# A nanobody against D-alanyl-D-alanine dipeptidase

An aspartate in a loop of bacterial D-alanyl-D-alanine dipeptidase marked the site studied here. Set among aromatic residues, it formed the target's only salt bridge with the starting nanobody.

Target sequence: MRIKWFLIFTFNGLAFAQFLPEDTVLVDIQKINPRIKVEIRYATTNNFTGRKLYNVEKCFLRKFVAMKLDSVQRDLEKFGLGLKVWDCYRPLSVQKILWSIVPDERYVANPAKGSRHNRGCAVDLTLVDSLGNELPMPTGYDDFTEKAHRDYYNLPDTLIKNRTILENVMKKYGFIPLPTEWWHFDCEGWEKFSILDIPLEEIK

Starting binder: EVQLVESGGGLVQPGRSLTLSCAASGFTLDTRFQGWYRQAPGKQRELVAAIIGTTTFSADSVKGRFTISRDNAKNSIYLQMNSLRPEDTALYYCAAYNSKTSKIYWGQGTQVTVSS

In silico complex, binder last:
């Protein structure tokens, strides 16, 4: 962490500092809250590309986002529930690999526009119980069918209930649900954070 | 028990064609994600073609030459490989997404060798 500097401009009375915007600080979610489970699918071959795209199995997020996710975890724990994350910050170069395979914005964000994952401002996640077992959900991760959409209701009530629990707790702490993917949430304010291409193994 | 079994691999000359088949048992292929992958020695496994619903995708390295298809009646997917090149030499796997387990399931692979 670099030393914070105050910049004093005579008009505003601000102290001089060297200031790093929060948009450049990626943090390991498990250093913020070690009770958040991780199973980073792109750090394994168990994903639709068949490749390990990350060299480390860690969830990095902008610190602003990570602190909100910590609040979600703590709230869920009051009810014997918790989070398991499947993806977090994704370097732009990895986004380009996904696009090279599925060049269709219905399924993969176009890297020319970037994904909120590339900004460190999106998470893919599910609920777990107190034993760490995943709650049943409408689909698994990276299901490209309409059954993954939040407006799909031809499901047992228990699956709709579980999807709704996740959606409501995430919204409570400032996350924005993606209509087509029940597991995906953007953090409000994502627009102010830049697209990054820092390899995960280079993040401290 | 879920199984995917590939067949149709072999030794072929450059410029020739091959069709790979993958039969699924223990579950029904549906409109979700299925794909063909390949792994050359010393390299990571890479997706070469995929099908979602009726929409198909091909990797740039095989675009125009490889075509995936699915036959729901036979519970099978196919890879038509045309204009084969030595760099297409690899172990080819089929895969199908299983929504109940949130995992992609793999076949054992079939070897394709293109020798010049």
């Amino acid at each position: 962490m670099r030393i914070k500097w105050f910049l004093i401009f005579t008009f505003n009375g601000l102290a001089f500092a060297q200031f790093l915007p929060e948009d450049t600080v990626l943090v390991d979610i498990q250093k913020i809250n070690p009770r958040i489970k991780v199973e980073i699918r792109y750090a394994t071959t168990n994903n639709f590309t068949g490749r390990k795209l990350y060299n480390v199995e860690k969830c990095f997020l902008r610190k602003f986002v990570a602190m909100k996710l910590d609040s979600v975890q703590r709230d869920l724990e009051k009810f014997g529930l918790g989070l398991k994350v499947w993806d977090c910050y994704r370097p732009l170069s990895v986004q380009k690999i996904l696009w090279s395979i599925v060049p269709d914005e219905r399924y993969v964000a176009n890297p020319a526009k970037g994904s909120r994952h590339n900004r460190g401002c999106a998470v893919d996640l599910t609920l777990v119980d107190s034993l760490g077992n995943e709650l049943p959900m409408p689909t698994g991760y990276d299901d490209f069918t309409e059954k993954a959409h939040r407006d799909y209701y031809n499901l047992p009530d228990t699956l709709i209930k579980n999807r709704t629990i996740l959606e409501n707790v995430m919204k409570k702490y400032g996350f924005i649900p993606l209509p087509t993917e029940w597991w995906h949430f953007d953090c409000e304010g994502w627009e102010k954070f830049s697209i990054l291409d820092i390899p995960l193994e280079e993040i401290k | 028990e879920v199984q995917l079994v590939e067949s149709g691999g072999g030794l072929v000359q450059p410029g020739r064609s091959l069709t790979l088949s993958c039969a699924a048992s223990g579950f029904t292929l549906d409109t979700r994600f299925q794909g063909w992958y390949r792994q050359a020695p010393g390299k990571q496994r890479e997706l070469v073609a995929a099908i979602i619903g009726t929409t198909t995708f091909s990797a740039d390295s095989v675009k125009g030459r490889f075509t995936i298809s699915r036959d729901n009646a036979k519970n099978s997917i196919y890879l038509q490989m045309n204009s084969l090149r030595p760099e297409d030499t690899a172990l080819y796997y089929c895969a199908a997404y299983n929504s109940k387990t949130s995992k992609i399931y793999w076949g054992q692979g079939t070897q394709v060798t293109v020798s010049s």

All structures and binding effects below were inferred by computation, not observed in experiments. Residues are numbered sequentially along each chain, without an antibody scheme. Each step altered the parent sequence, meaning the best binder so far.

## CDR3 and CDR1 at the polar contacts

The first step, Ile104Asn, replaced a CDR3 side chain that rested on target Phe48. The variant was predicted to bind more tightly and became the parent sequence. Asn104 hydrogen-bonded to the backbone of target Asn47 and, through its own backbone, to target Asn46, suggesting that this loop rewarded a polar partner.

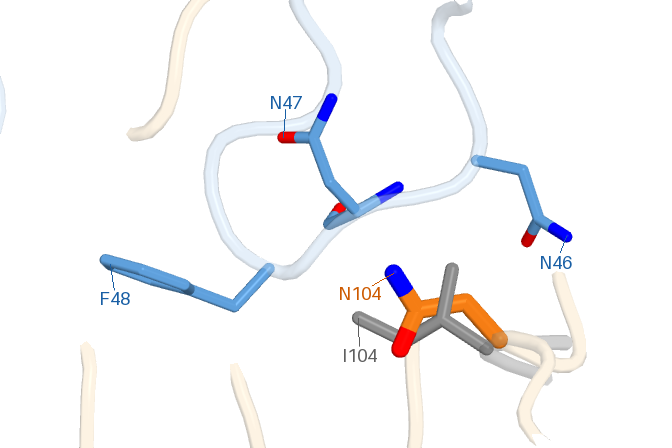
Ile104Asn, with the old side chain in gray, the new one in orange, and target Asn46, Asn47 and Phe48 in blue. The close-ups each come from a single predicted structure, whose polar contacts are dashed; the discussion ignores those that don't recur across predictions.

Arg32Tyr exchanged the CDR1 arginine that paired with target Asp143. Weaker binding was computed, and arginine stayed. No reliable pose emerged, but a neutral ring could not have preserved the salt bridge, which probably explained the loss.

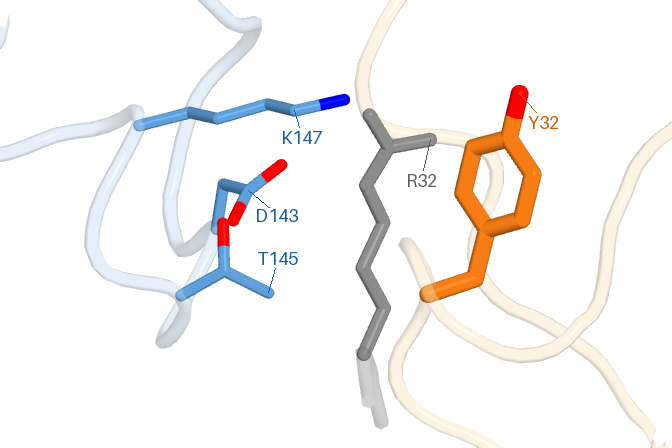
Arg32Tyr beside target Asp143, Thr145 and Lys147.

Lys103His altered a CDR3 residue lying against target Asn46. It made no appreciable difference to predicted binding and was not kept. Histidine met the same asparagine, so this contact apparently did not require lysine.

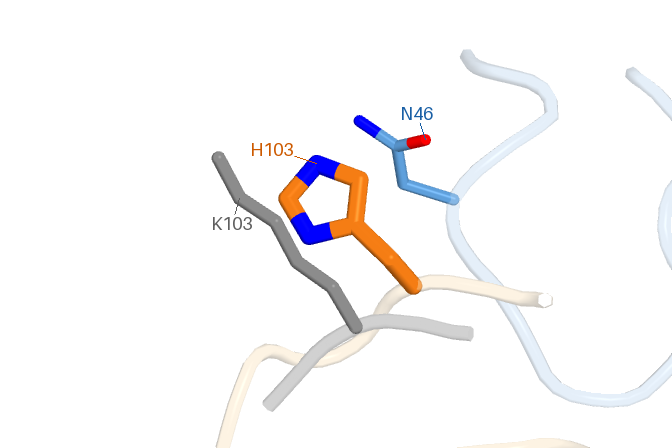
Lys103His beside target Asn46.

Thr31Asp put an acid where CDR1 only grazed target Thr145. In modelled binding, the variant was on par with the parent sequence, which stood. Aspartate made equally little contact, presumably leaving its charge without a partner.

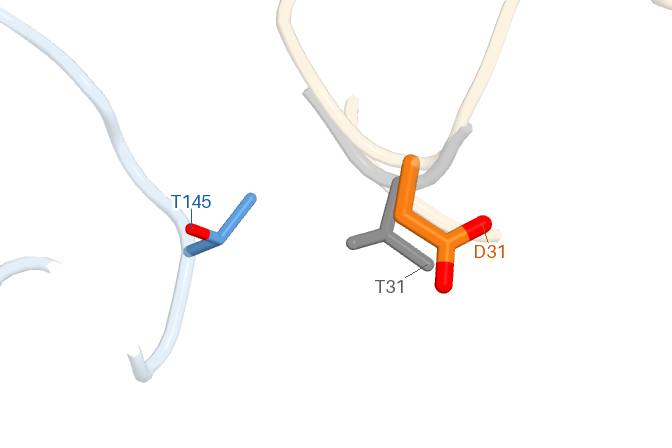
Thr31Asp beside target Thr145.

## Around the target's aromatic residues

Tyr97Val removed a CDR3 ring that lay against target Tyr141 and Asp142 and hydrogen-bonded to the Tyr141 backbone. With valine, the binder was expected to underperform the parent sequence, so tyrosine remained. The variant could not be placed with confidence; a short, nonpolar side chain probably lacked both the reach and the bonding group.

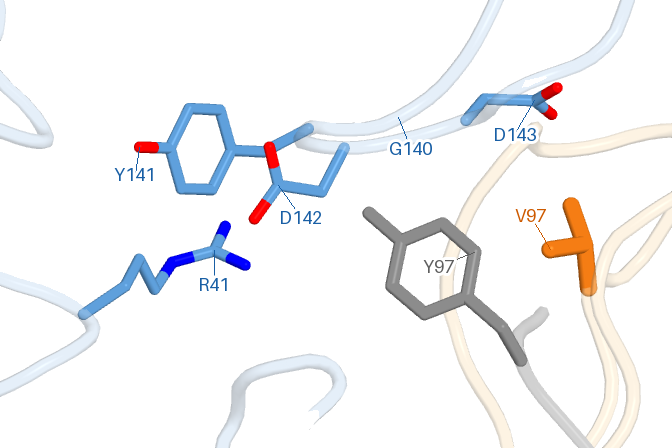
Tyr97Val with target Arg41 and Gly140 through Asp143.

Ile52Pro and Ser102Asp came together. In CDR2, Ile52 touched target Val102, Tyr107 and Phe144, while in CDR3, Ser102 hydrogen-bonded to target Arg41 and the Tyr141 backbone. The variant was predicted to bind far less tightly and was discarded. It had no dependable pose. Proline may have distorted CDR2, or aspartate may have been repelled by nearby target acids, but neither effect was isolated.

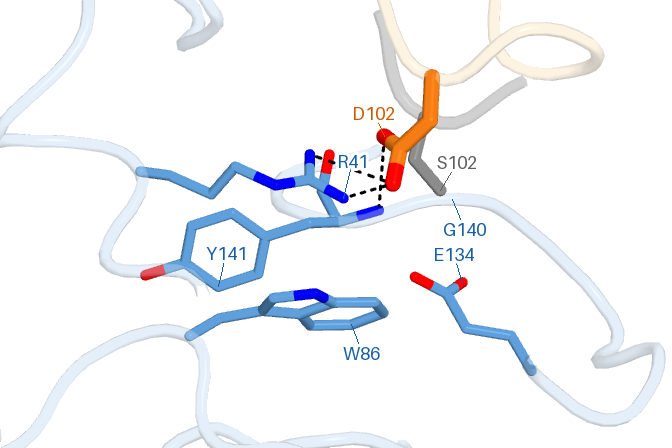
Ser102Asp with target Arg41, Trp86, Glu134 and Tyr141.

Phe33Thr shortened a CDR1 residue that packed against target Phe48 and Phe144. The computed result was weaker binding, and phenylalanine was retained. Threonine scarcely reached Phe144, and the binder's framework residues Tyr37 and Trp106 lost their packing on target Thr49 and Gly50. A small polar group seemed a poor match for these aromatic rings.

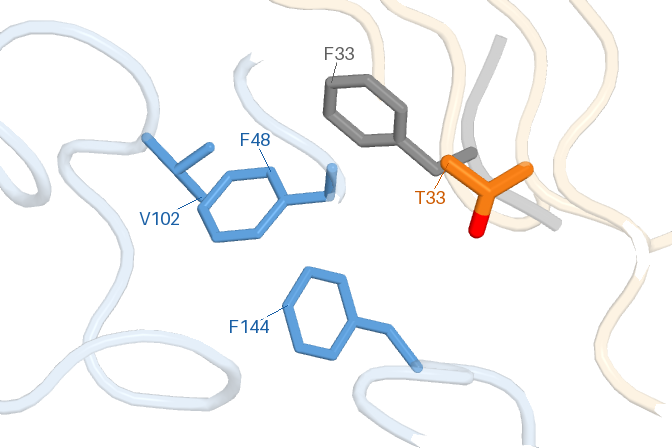
Phe33Thr with target Phe48, Val102 and Phe144.

## CDR3 along the target's glycine and tyrosine

Ser102Tyr enlarged the serine that bonded to target Arg41 and Tyr141. It left predicted binding about the same and was not adopted. Tyrosine lay against target Arg41, Trp86 and Tyr141 and hydrogen-bonded to Glu134, but binder Tyr37 and Trp106 again lost their packing. Gains and losses may have cancelled.

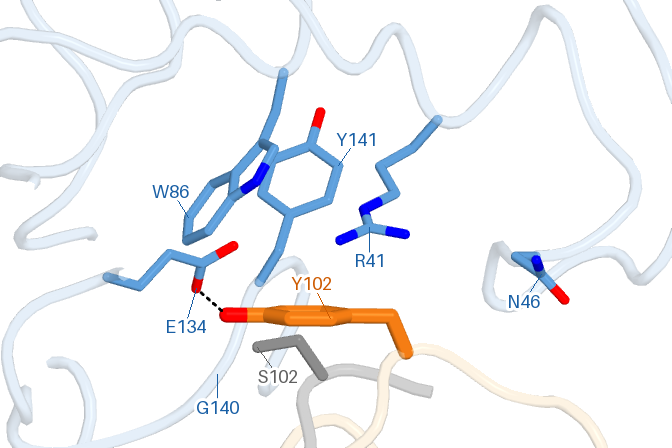
Ser102Tyr with target Arg41, Trp86, Glu134 and Tyr141.

Ser99His changed a CDR3 residue that sat against target Gly140 and Asp143 and shared a backbone hydrogen bond with that glycine. In modelled binding, the variant was inferior to the parent sequence and was dropped. Its pose was uncertain, though the ring may have been too bulky for so close an approach.

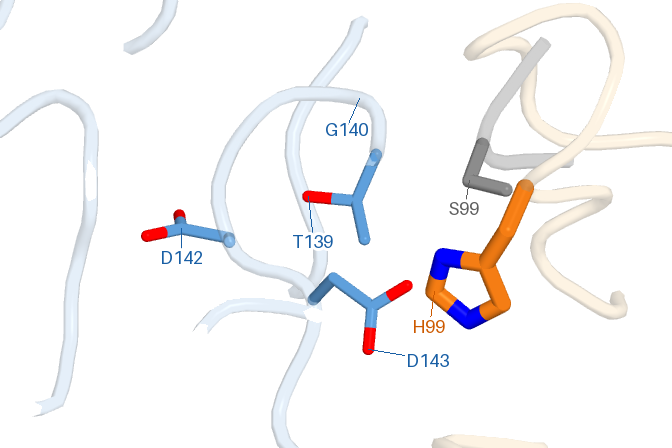
Ser99His with target Thr139, Gly140, Asp142 and Asp143.

Tyr97Phe with Ser99Leu altered both the tyrosine bonded to target Tyr141 and the serine beside target Gly140. Carrying both, the binder was expected to fall far short of the parent sequence, and neither was kept. No trustworthy pose was obtained. The missing tyrosine hydroxyl, crowding by leucine, or both could have been responsible.

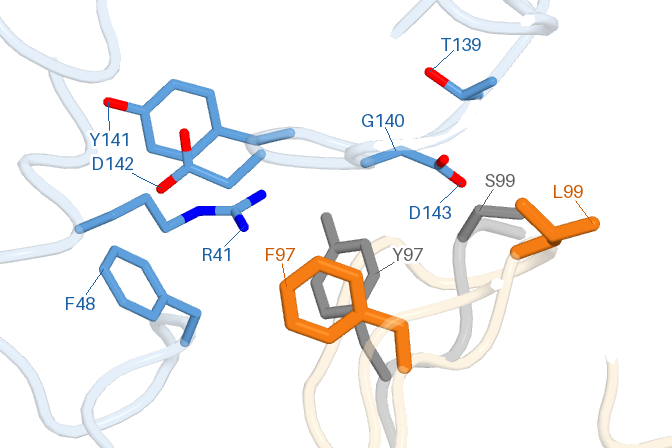
Tyr97Phe and Ser99Leu with target Arg41, Phe48 and Thr139 through Asp143.

## CDR2 and the hydrophobic patch

Phe57Met replaced a CDR2 ring that lay across target Val102, Pro103 and Asp104. This variant was predicted to bind far more tightly and became the parent sequence. Methionine settled on target Ile101 and Pro103, binder Thr55 gained packing and a hydrogen bond with target Asp104, and binder Phe33 reached target Val102. Framework contacts with target Phe48, Thr49 and Gly50 were lost. The flexible side chain perhaps let CDR2 seat more closely, outweighing those losses.

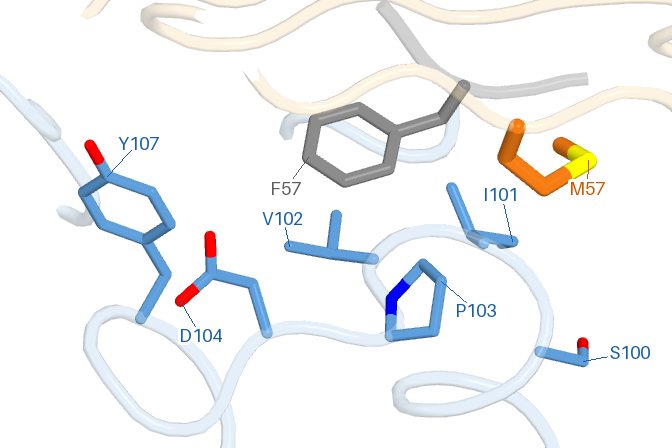
Phe57Met with target Ser100 through Asp104 and Tyr107.

Ile52Val trimmed a carbon from the side chain facing target Val102, Tyr107 and Phe144. Tighter binding was computed, and valine was carried forward. It kept the same partners, while binder Asp30 reached target Thr145 and binder Thr31 hydrogen-bonded to the target's Phe144 backbone. Binder Phe33 lost contact with target Val102. The smaller side chain may have allowed part of CDR1 to move inward.

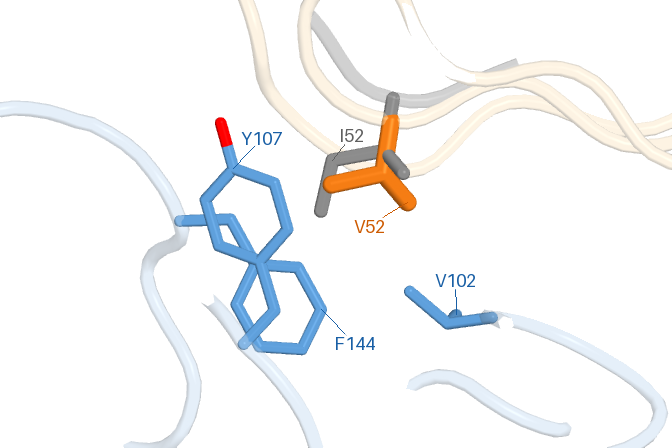
Ile52Val with target Val102, Tyr107 and Phe144.

Val52Trp and Asn104Phe put aromatic rings in place of that valine and of the asparagine, by then bonded to the backbones of target Asn47 and Phe48. The pair made predicted binding worse and was rejected. Tryptophan touched target Val102, Pro103 and Tyr107 and bonded to Asp104 but lost Phe144, while phenylalanine traded hydrogen bonds for packing on target Phe48 through Gly50. CDR1 regained target Val102 but lost contacts with Phe144 and Thr145. Added bulk may have displaced that loop, although neither substitution was tested alone.

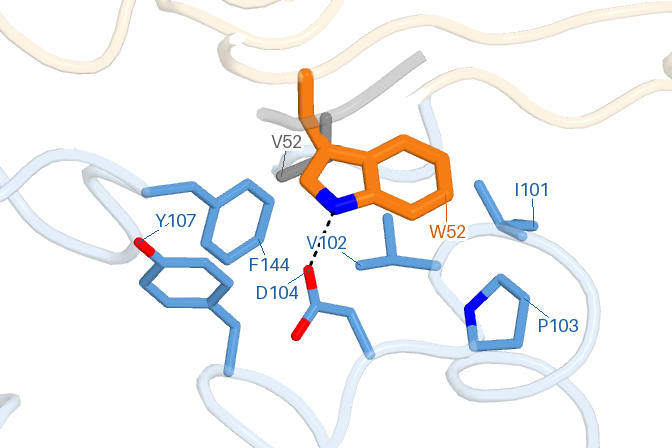
Val52Trp with target Ile101 through Asp104, Tyr107 and Phe144.

## CDR1 and CDR3 between the target loops

Phe33Met replaced the ring that now touched target Phe48, Ile101 and Phe144. In modelled binding, the variant was inferior to the parent sequence, so phenylalanine stayed. Methionine kept Phe48 and Ile101 but missed Phe144, and binder Ser99 lost its hydrogen bond to target Gly140. Together with the threonine result, this suggested that the ring's shape mattered as well as its hydrophobicity.

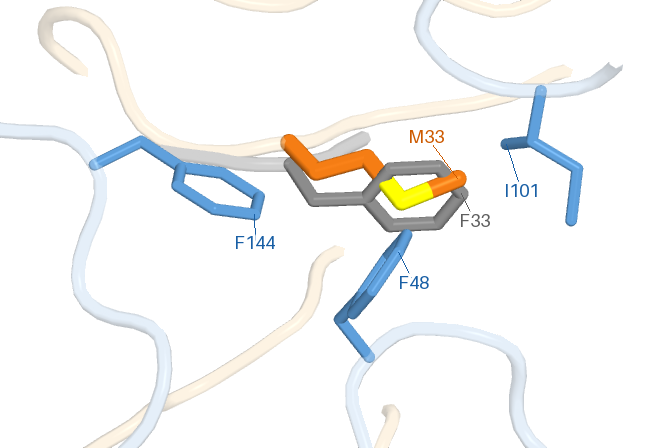
Phe33Met with target Phe48, Ile101 and Phe144.

Ser99Pro was combined with Asn104Ile, a return to the starting residue. Ser99 had packed against and hydrogen-bonded to target Gly140 and Asp143, while Asn104 bonded to target Asn47 and Phe48. With both substitutions, the binder was expected to outbind the parent sequence, and both were kept. Proline retained the packing without the hydrogen bonds, and isoleucine rested on target Gly50. Binder Arg32 and Met57 gained packing on target Asp143 and Pro103, respectively, while binder Phe33 lost target Phe144 and binder Tyr37 lost a bond to target Thr49. These contacts did not clearly explain the gain. Proline may have stiffened CDR3 in a suitable shape, but the credit belonged to the pair.

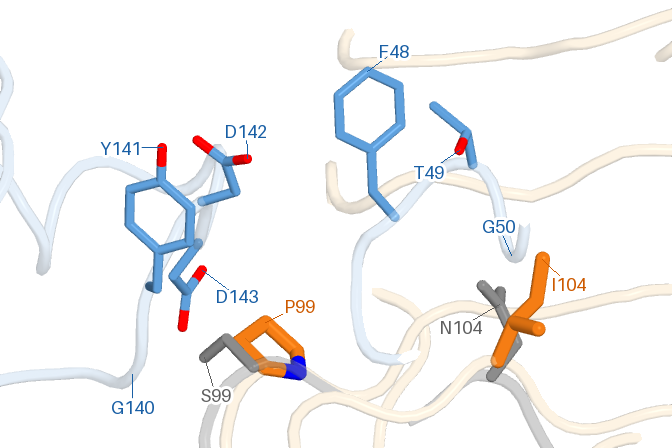
Ser99Pro and Asn104Ile with target Phe48 through Gly50 and Gly140 through Asp143.

## The whole interface

The best design differed from the start by Ile52Val, Phe57Met and Ser99Pro. It was predicted to bind far better, with a confidently modelled interface.

Final binder: EVQLVESGGGLVQPGRSLTLSCAASGFTLDTRFQGWYRQAPGKQRELVAAIVGTTTMSADSVKGRFTISRDNAKNSIYLQMNSLRPEDTALYYCAAYNPKTSKIYWGQGTQVTVSS

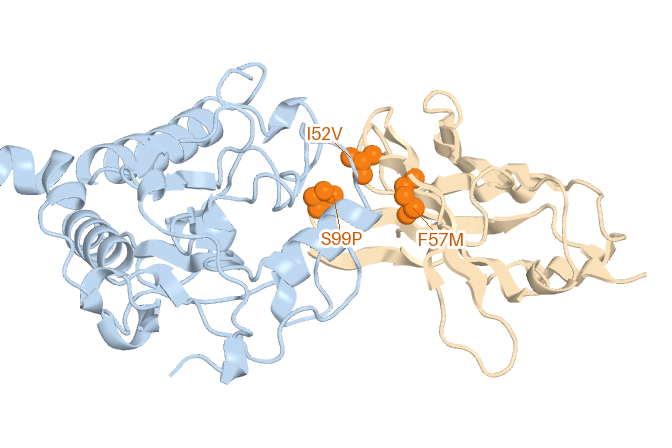
The final complex, with the target in pale blue, the binder in pale orange and side chains that differ from the start as orange spheres.

The predictions favored a binder anchored by Arg32 opposite target Asp143, an aromatic Phe33 against target Phe48 and Ile101, and Tyr97 bonded to the target's Tyr141 backbone. In CDR2, they preferred a compact hydrophobic valine at 52 and a flexible methionine at 57, with Thr55 reaching target Asp104. Binder position 99 appeared to suit compact residues. At 104, asparagine was favored as a single substitution, while isoleucine prevailed alongside Pro99. Binder positions 31, 102 and 103 tolerated their single substitutions without benefit.

The predictions argued against removing the binder's charge at 32 or its rings at 33 and 97, and against histidine at 99. Proline or tryptophan at 52, phenylalanine at 97 or 104, leucine at 99 and aspartate at 102 also warranted caution, although each was disfavored only as part of a pair.